A binder for this site on the bacterial DUF2380 domain-containing protein had to deal with two kinds of chemistry at once. Loops rich in leucine and aromatic side chains offered greasy surface to cover, while the neighbouring strands mixed more of it with charged and polar groups, which are costly to bury without a partner.

The target sequence was: MQRLKLISNQRNLLLIFLLFVPSAHADVRMAILNFELKDLTLAPGTEAELERTASIAPLLRNELEKKYGYQIIAIGSHIQEKADVSVGYLFGHADVAADLCKQHGADWIVAGRLHKPSFLFAYIIAHLTNCNTKKPAGNYTIEVKGYAKNLTARGVENLAIKINQSIHTE

The starting design, a 65-residue minibinder, was: SFKKVEKKFLHKKDKELFRFIRELKKAGIPKKEREKILDKYAKKTNRQYLRFLKEHGKTDESDDD

Predicted starting complex, target first:
């Protein structure tokens, strides 16, 4: 009698829990850090390349929010600057990025870079970190043409696809 | 250090690129056709750079210093 009661109660609790579980696709809370320019060309750090690099995080925030329903968690640029104790520190230290992410109430954080080895091409490089486990969850490299600025937005669209795939297969 | 070697390699590629562009212009090749040629050139340079990274055990470097 007691065993049958416990089994029945556990099934009822599971059914009630399942009925009240909301759709999960709108539950992704993500912070996206400002991207940094790593320019290895003979003419590094042009205004055009700085502007292109500065456009990446806003484009990615918009793409993930509008197309995938992510909740974008803001981290202020001054906060990022203080936490980024050297150039590329947060990009290279997933555990530190995860701590910053958790302090702001996000579950995922993206740190990224525009890596420009040539006048002809660049790479959007991004690291996805699971902020609850503090472990890397994805590493993405998207090639973009160096002289066709409008292709940066397409590169960000591709990056968003890869990020979304990683989160929904983890 | 790898950072010095990488920069030297890439600066050499940029110098070769500028020389190549000058040669295309001297040959009277129109801008639209030069862009098509430079697309192919970019793919070759990209493969050379990726090979260079592989030969030096590098894939994506996050922190230079």
């Amino acid at each position: 009698m007691q065993r049958l009661k416990l089994i029945s109660n556990q099934r009822n609790l599971l059914l009630i829990f399942l009925l009240f579980v909301p759709s999960a696709h709108a539950d992704v809370r993500m912070a996206i850090l400002n991207f940094e320019l790593k320019d290895l060309t003979l003419a590094p750090g042009t205004e055009a390349e700085l502007e292109r690099t500065a456009s990446i995080a806003p484009l990615l925030r918009n793409e993930l929010e509008k197309k995938y329903g992510y909740q974008i968690i803001a981290i202020g640029s001054h906060i990022q600057e203080k936490a980024d104790v050297s150039v590329g520190y947060l990009f290279g230290h997933a555990d530190v990025a995860a701590d910053l992410c958790k302090q702001h109430g996000a579950d995922w954080i993206v740190a990224g870079r525009l890596h420009k080895p040539s006048f002809l091409f660049a790479y959007i490089i991004a690291h996805l970190t699971n902020c609850n486990t503090k472990k890397p969850a994805g590493n993405y490299t998207i090639e973009v043409k160096g002289y066709a600025k409008n292709l940066t937005a397409r590169g960000v669209e591709n990056l968003a696809i890869k990020i979304n795939q990683s989160i929904h297969t983890e | 250090s790898f950072k010095k070697v990488e920069k030297k390699f890439l600066h050499k590629k940029d110098k070769e690129l500028f020389r190549f562009i000058r040669e295309l212009k001297k040959a009277g090749i129109p801008k639209k056709e030069r862009e098509k040629i430079l697309d192919k050139y970019a793919k070759k340079t990209n493969r050379q750079y990726l090979r260079f990274l592989k030969e030096h055990g590098k894939t994506d470097e996050s922190d230079d210093d």

All structures and outcomes described here were computed, with each design judged at its predicted interface, and none was measured.

At the start, the binder's first helix lay against the target loops carrying L40, L42 and F119. Its second helix met target L120, F121, Y123 and K145, and a loop near its C-terminus reached target K38, F91 and R113.

The first trial swapped in E6D, and the binder ended up a far weaker one in the prediction. On the first helix, E6 had rested against target L40. Aspartate keeps the charge but is a methylene shorter, so lost reach may have mattered. The variant could not be placed reliably on the target, which left that idea untested, and the start remained the working design.

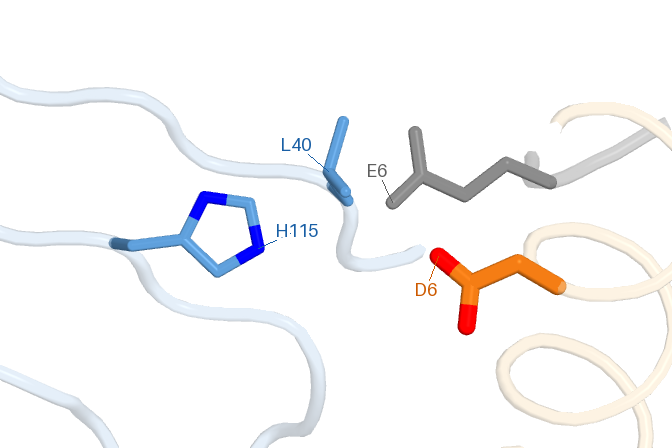
E6D near target L40 and H115, with the old side chain in gray, the new one in orange and target residues in blue. Here and below, any dashes link polar atoms that lie close in one sampled model; only those that persist from model to model count as bonds in the text.

The predicted affinity conferred by D14M trailed far behind that of the working design. Binder D14, also on the first helix, had touched target T41, L42 and F119 and made a hydrogen bond to the L42 backbone. Methionine is a poor substitute for a carboxylate in such a bond, a plausible cause of the loss, although no dependable bound structure emerged to confirm it.

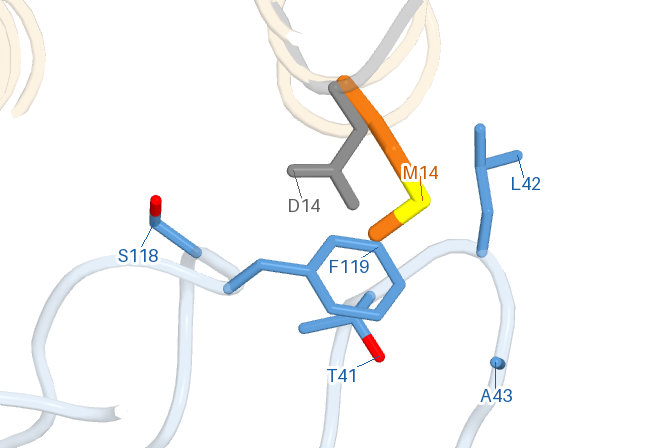
D14M laid onto the earlier design's pose, beside target T41, L42, S118 and F119.

For the K15Y+L17G variant, the interface with the target was predicted to bind far better, and it became the working design. On the first helix, Y15 lay against target L42 as the lysine had, but offered it a broad aromatic face. G17 gave up the leucine's contacts with target F119 and L120, apart from grazing F119. Meanwhile binder D14 exchanged its bond to the target L42 backbone for hydrogen bonds to target S118 and the F119 backbone. The tyrosine, the room left by glycine or the rearranged bonds could each have helped, and neither change was tested alone.

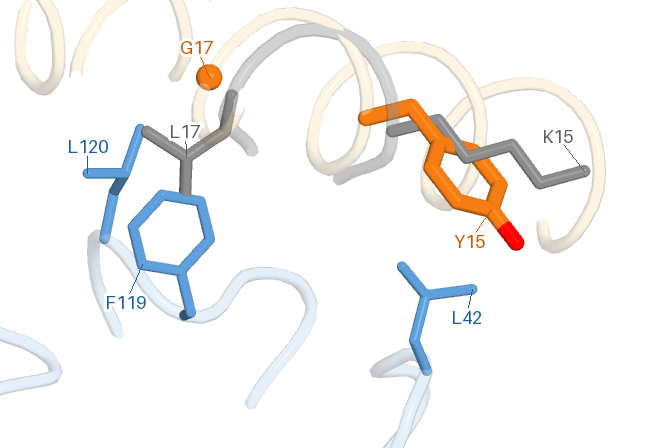
K15Y+L17G with target L42, F119 and L120.

Computed binding after L38K+A42K was far weaker. On the second helix, L38 had only brushed target Y147, while A42 had sat against target L120. The changes put long, positively charged side chains near that leucine and in the vicinity of target K145. Crowding or repulsion was therefore possible, but the variant's position was too uncertain to blame either lysine.

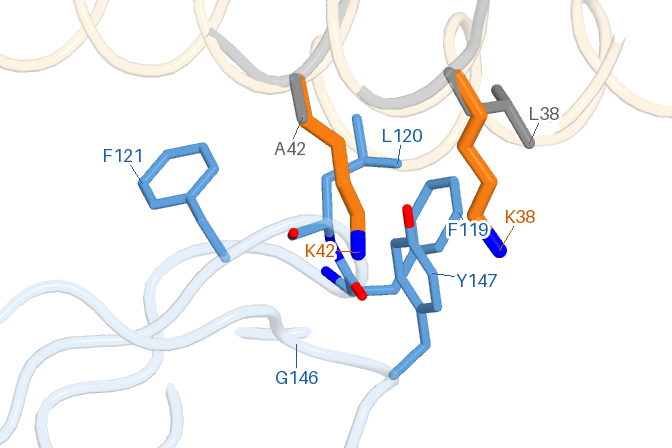
L38K+A42K laid onto the earlier design's pose, near target L120, F121 and Y147.

In this model, L38Y appeared to leave the binder far worse at binding the target. A tyrosine might seem a natural partner for target Y147, which binder L38 scarcely reached, yet no credible complex resulted. So faint an original contact did not explain so large a loss. The leucine may instead have supported the binder's own fold.

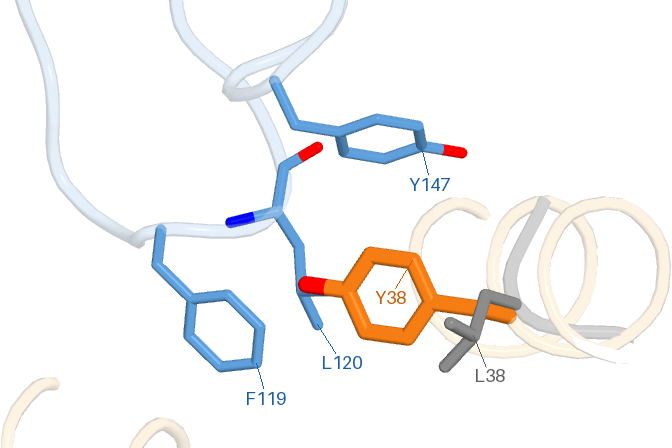
L38Y laid onto the earlier design's pose, with target F119, L120 and Y147.

With F18W+N46I swapped in, the design ended up a much weaker predicted binder. F18 on the first helix had covered target L42 and F119. N46 on the second had lain against target F121 and Y123, with hydrogen bonds to target Y123 and E143. Tryptophan needs more room than phenylalanine, and isoleucine replaces a polar amide with branched hydrocarbon. Either could have spoiled the fit, and there was no trustworthy structure to distinguish them.

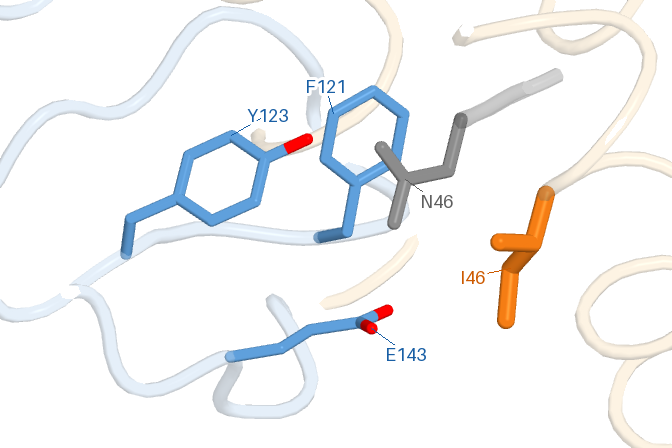
N46I laid onto the earlier design's pose, beside target F121, Y123 and E143.

The modelled affinity conferred by D14L fell far short of the working design's. By then binder D14 was bonding to target S118 and the F119 backbone, which a leucine side chain cannot do, and the variant found no well-defined placement. Together with D14M, this suggested that the position needed a hydrogen-bond acceptor despite its greasy surroundings.

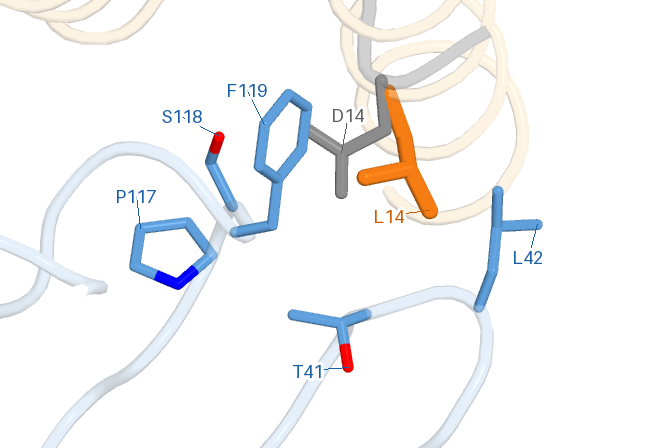
D14L laid onto the earlier design's pose, among target L42, P117, S118 and F119.

For the N46A variant, the interface bound better in the prediction, and the change was carried forward. Alanine kept the contact with target F121 but surrendered the hydrogen bonds to target Y123 and E143. In the binder's loop, E61 and S62 also lost touch with target Y123 and I125, respectively. Lost contacts alone did not account for a gain. Alanine favors a helix more than asparagine does, and the amide's bonds may not have repaid the cost of removing it from water.

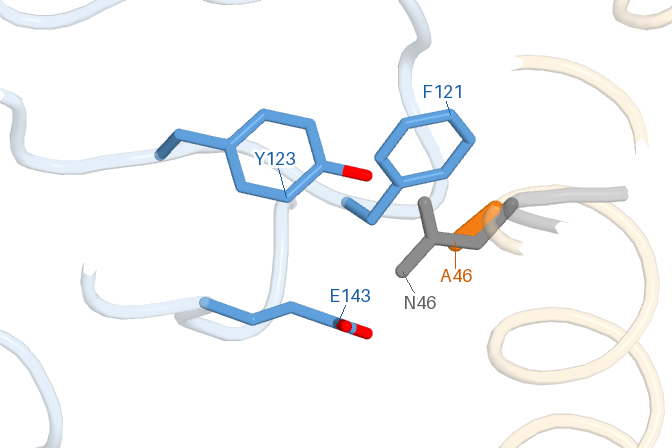
N46A with target F121, Y123 and E143.

Predicted binding after D60L was stronger, so this change also joined the working design. In the binder's loop, D60 had made a hydrogen bond to target T141. Leucine instead settled onto target Y123 and I125. Covering those aromatic and aliphatic strand residues was probably worth more than a polar bond that had to compete with water.

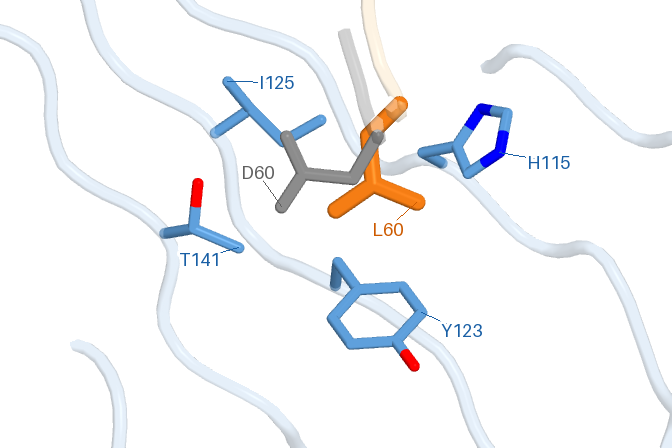
D60L with target H115, Y123, I125 and T141.

In the model, E6I appeared to make the binder much worse at binding the target. Binder E6 now only grazed target L40, and isoleucine made no consistent contact at all. Hydrogen bonds also disappeared elsewhere, from binder H11 to the target L40 backbone and from binder D39 to target Y147. The effect therefore looked indirect, perhaps a shift in how the helices sat.

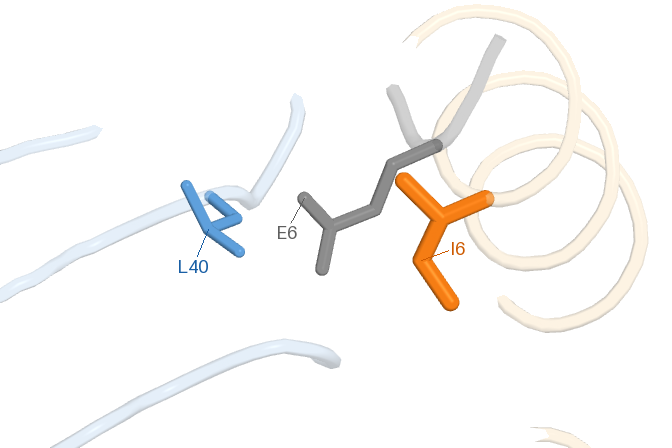
E6I beside target L40.

Swapping in L10F+D39H gave what was predicted to be a far weaker binder. L10 on the first helix had nestled against target L40 and P117. D39 on the second had formed a salt bridge with target K145 and a hydrogen bond with target Y147. Phenylalanine added bulk and histidine removed the negative charge. Both were plausible liabilities, but the complex was too poorly defined to separate them.

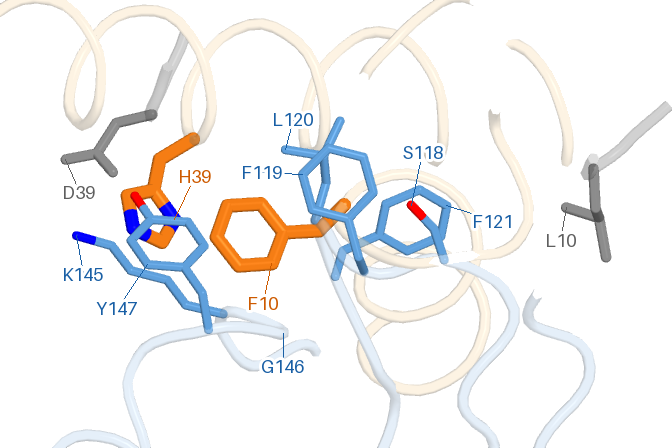
L10F+D39H laid onto the earlier design's pose, with target S118, F119, K145 and Y147.

The expected affinity conferred by K7Y+L60D trailed that of the working design. On the first helix, Y7 made fuller contact with target L40 than the lysine had. The restored D60, however, left target Y123 and I125 without finding another lasting partner. Given the earlier result for D60L alone, losing the leucine was the likelier cause, and the tyrosine's own effect remained unknown.

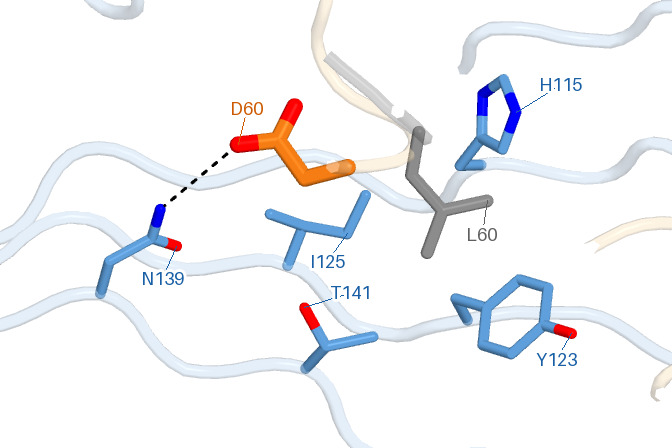
L60D with target Y123, I125, N139 and T141.

For the E6L+E61D variant, the modelled interface bound far worse. Binder E6 had been at the edge of target L40. In the binder's loop, E61 had stretched across target F91, I125 and H127, making hydrogen bonds to target H127 and N139. A shorter aspartate might not reach those partners, but other replacements of E6 had been damaging by themselves. With no reliable bound arrangement, the cause stayed open.

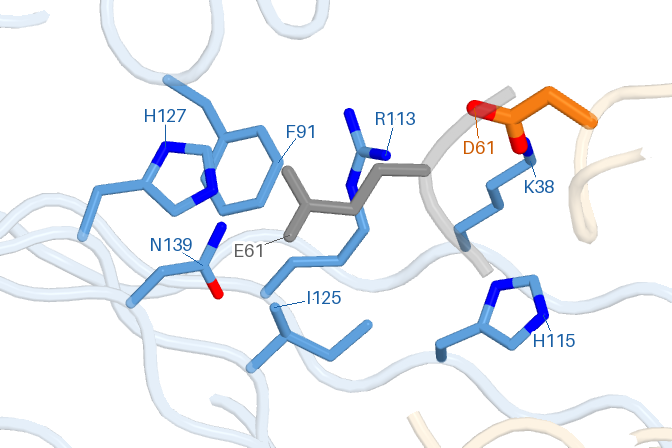
E61D laid onto the earlier design's pose, near target F91, I125, H127 and N139.

Binding after A42L was computed to be far weaker. The new leucine still met target L120, as the alanine had, and binder F18 gained contact there too. However, binder Y15 parted from target L42, binder I21 left target F119, and binder D39 lost its hydrogen bond to target Y147. The larger side chain seemed to act as a wedge, a reading also compatible with the earlier variant containing A42K.

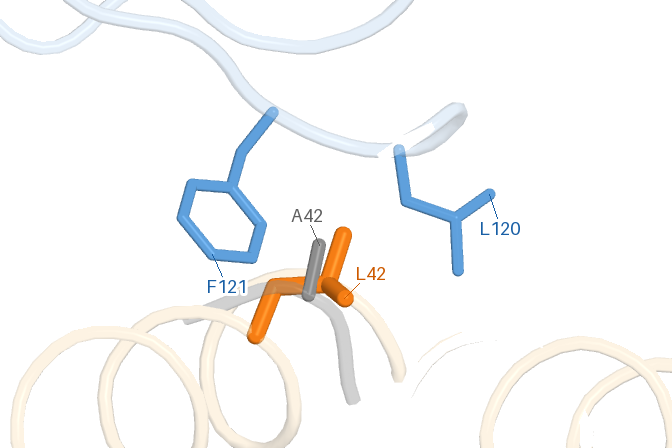
A42L beside target L120 and F121.

In this model, E35D+D63L appeared to leave the binder no better or worse at binding the target, and the pair was not kept. Shortening E35 on the second helix removed a marginal contact with target Y147. In the loop, L63 leaned on target H115, whereas D63 had only skimmed target K38. Binder L38 also reached target L120, while binder E61 traded its hold on target F91 and H127 for a hydrogen bond to target T141. The gains and losses may have cancelled.

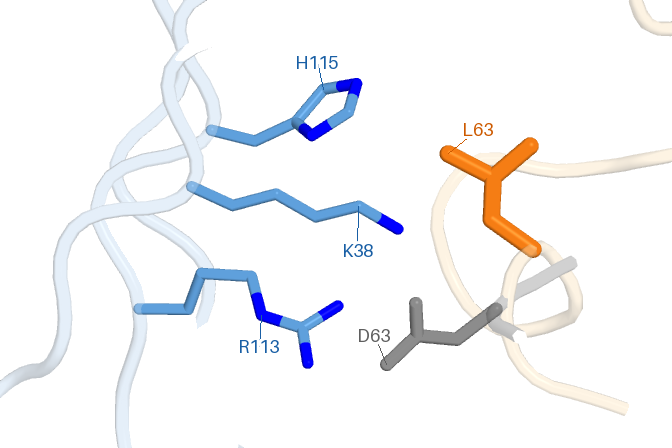
D63L with target K38, R113 and H115.

With T45Q swapped in, the design was predicted to bind much like the working design, which stayed as it was. Threonine and glutamine both lay against target F121 from the second helix, suggesting some tolerance there. Binder D14 and F18 gained contact with target L42, and D14 fitted less closely against target S118, with no evident net effect.

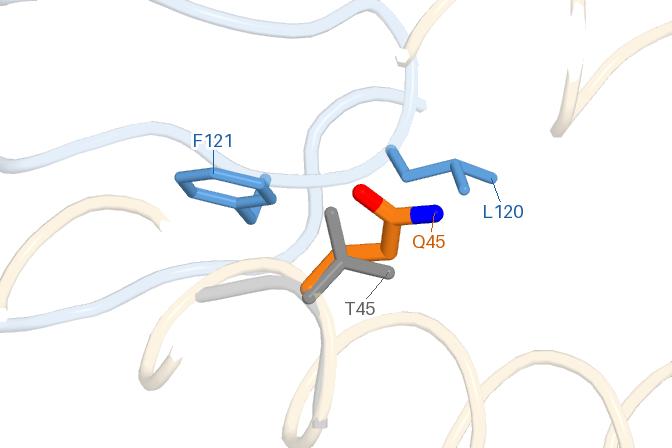
T45Q beside target L120 and F121.

The best design overall carried K15Y+L17G+N46A+D60L. It was predicted to bind far better than the start, and its interface was modelled with confidence.

Its sequence was: SFKKVEKKFLHKKDYEGFRFIRELKKAGIPKKEREKILDKYAKKTARQYLRFLKEHGKTLESDDD

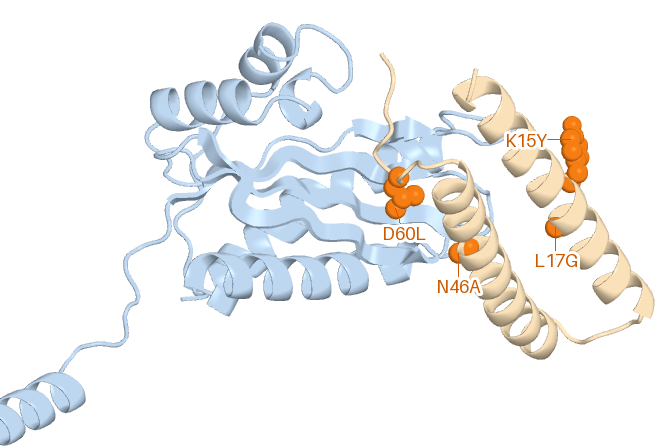
The whole final complex, with the target in pale blue, the binder in pale orange and the side chains that differ from the start as orange spheres.

Taken together, the predictions favored a binder that covered the target's hydrophobic side chains while keeping a few well-placed acids. On the first helix, that meant L10 against target L40 and P117, Y15 against target L42, and F18 and I21 against target F119, with H11 bonding to the target L40 backbone. Y15 and G17 were supported only as a pair. On the second helix, they favored alanine at binder positions 42 and 46, facing target L120 and F121. Binder Y41 and Y49 supplied aromatic cover nearby, and position 45 accepted threonine or glutamine. In the loop, leucine was preferred to aspartate at position 60, over target Y123 and I125.

Among the binder's acids, D14, bonding to target S118 and the F119 backbone, had the clearest support. D39 at target K145 and Y147, and E61 at target H127 and N139, also looked worth keeping, although neither was changed alone. The predictions argued against hydrophobic replacements for binder D14 and against bulk at binder position 42. They also argued against treating binder E6 and L38 as free positions: both made little contact with the target, yet every variant that altered either was predicted to bind far worse.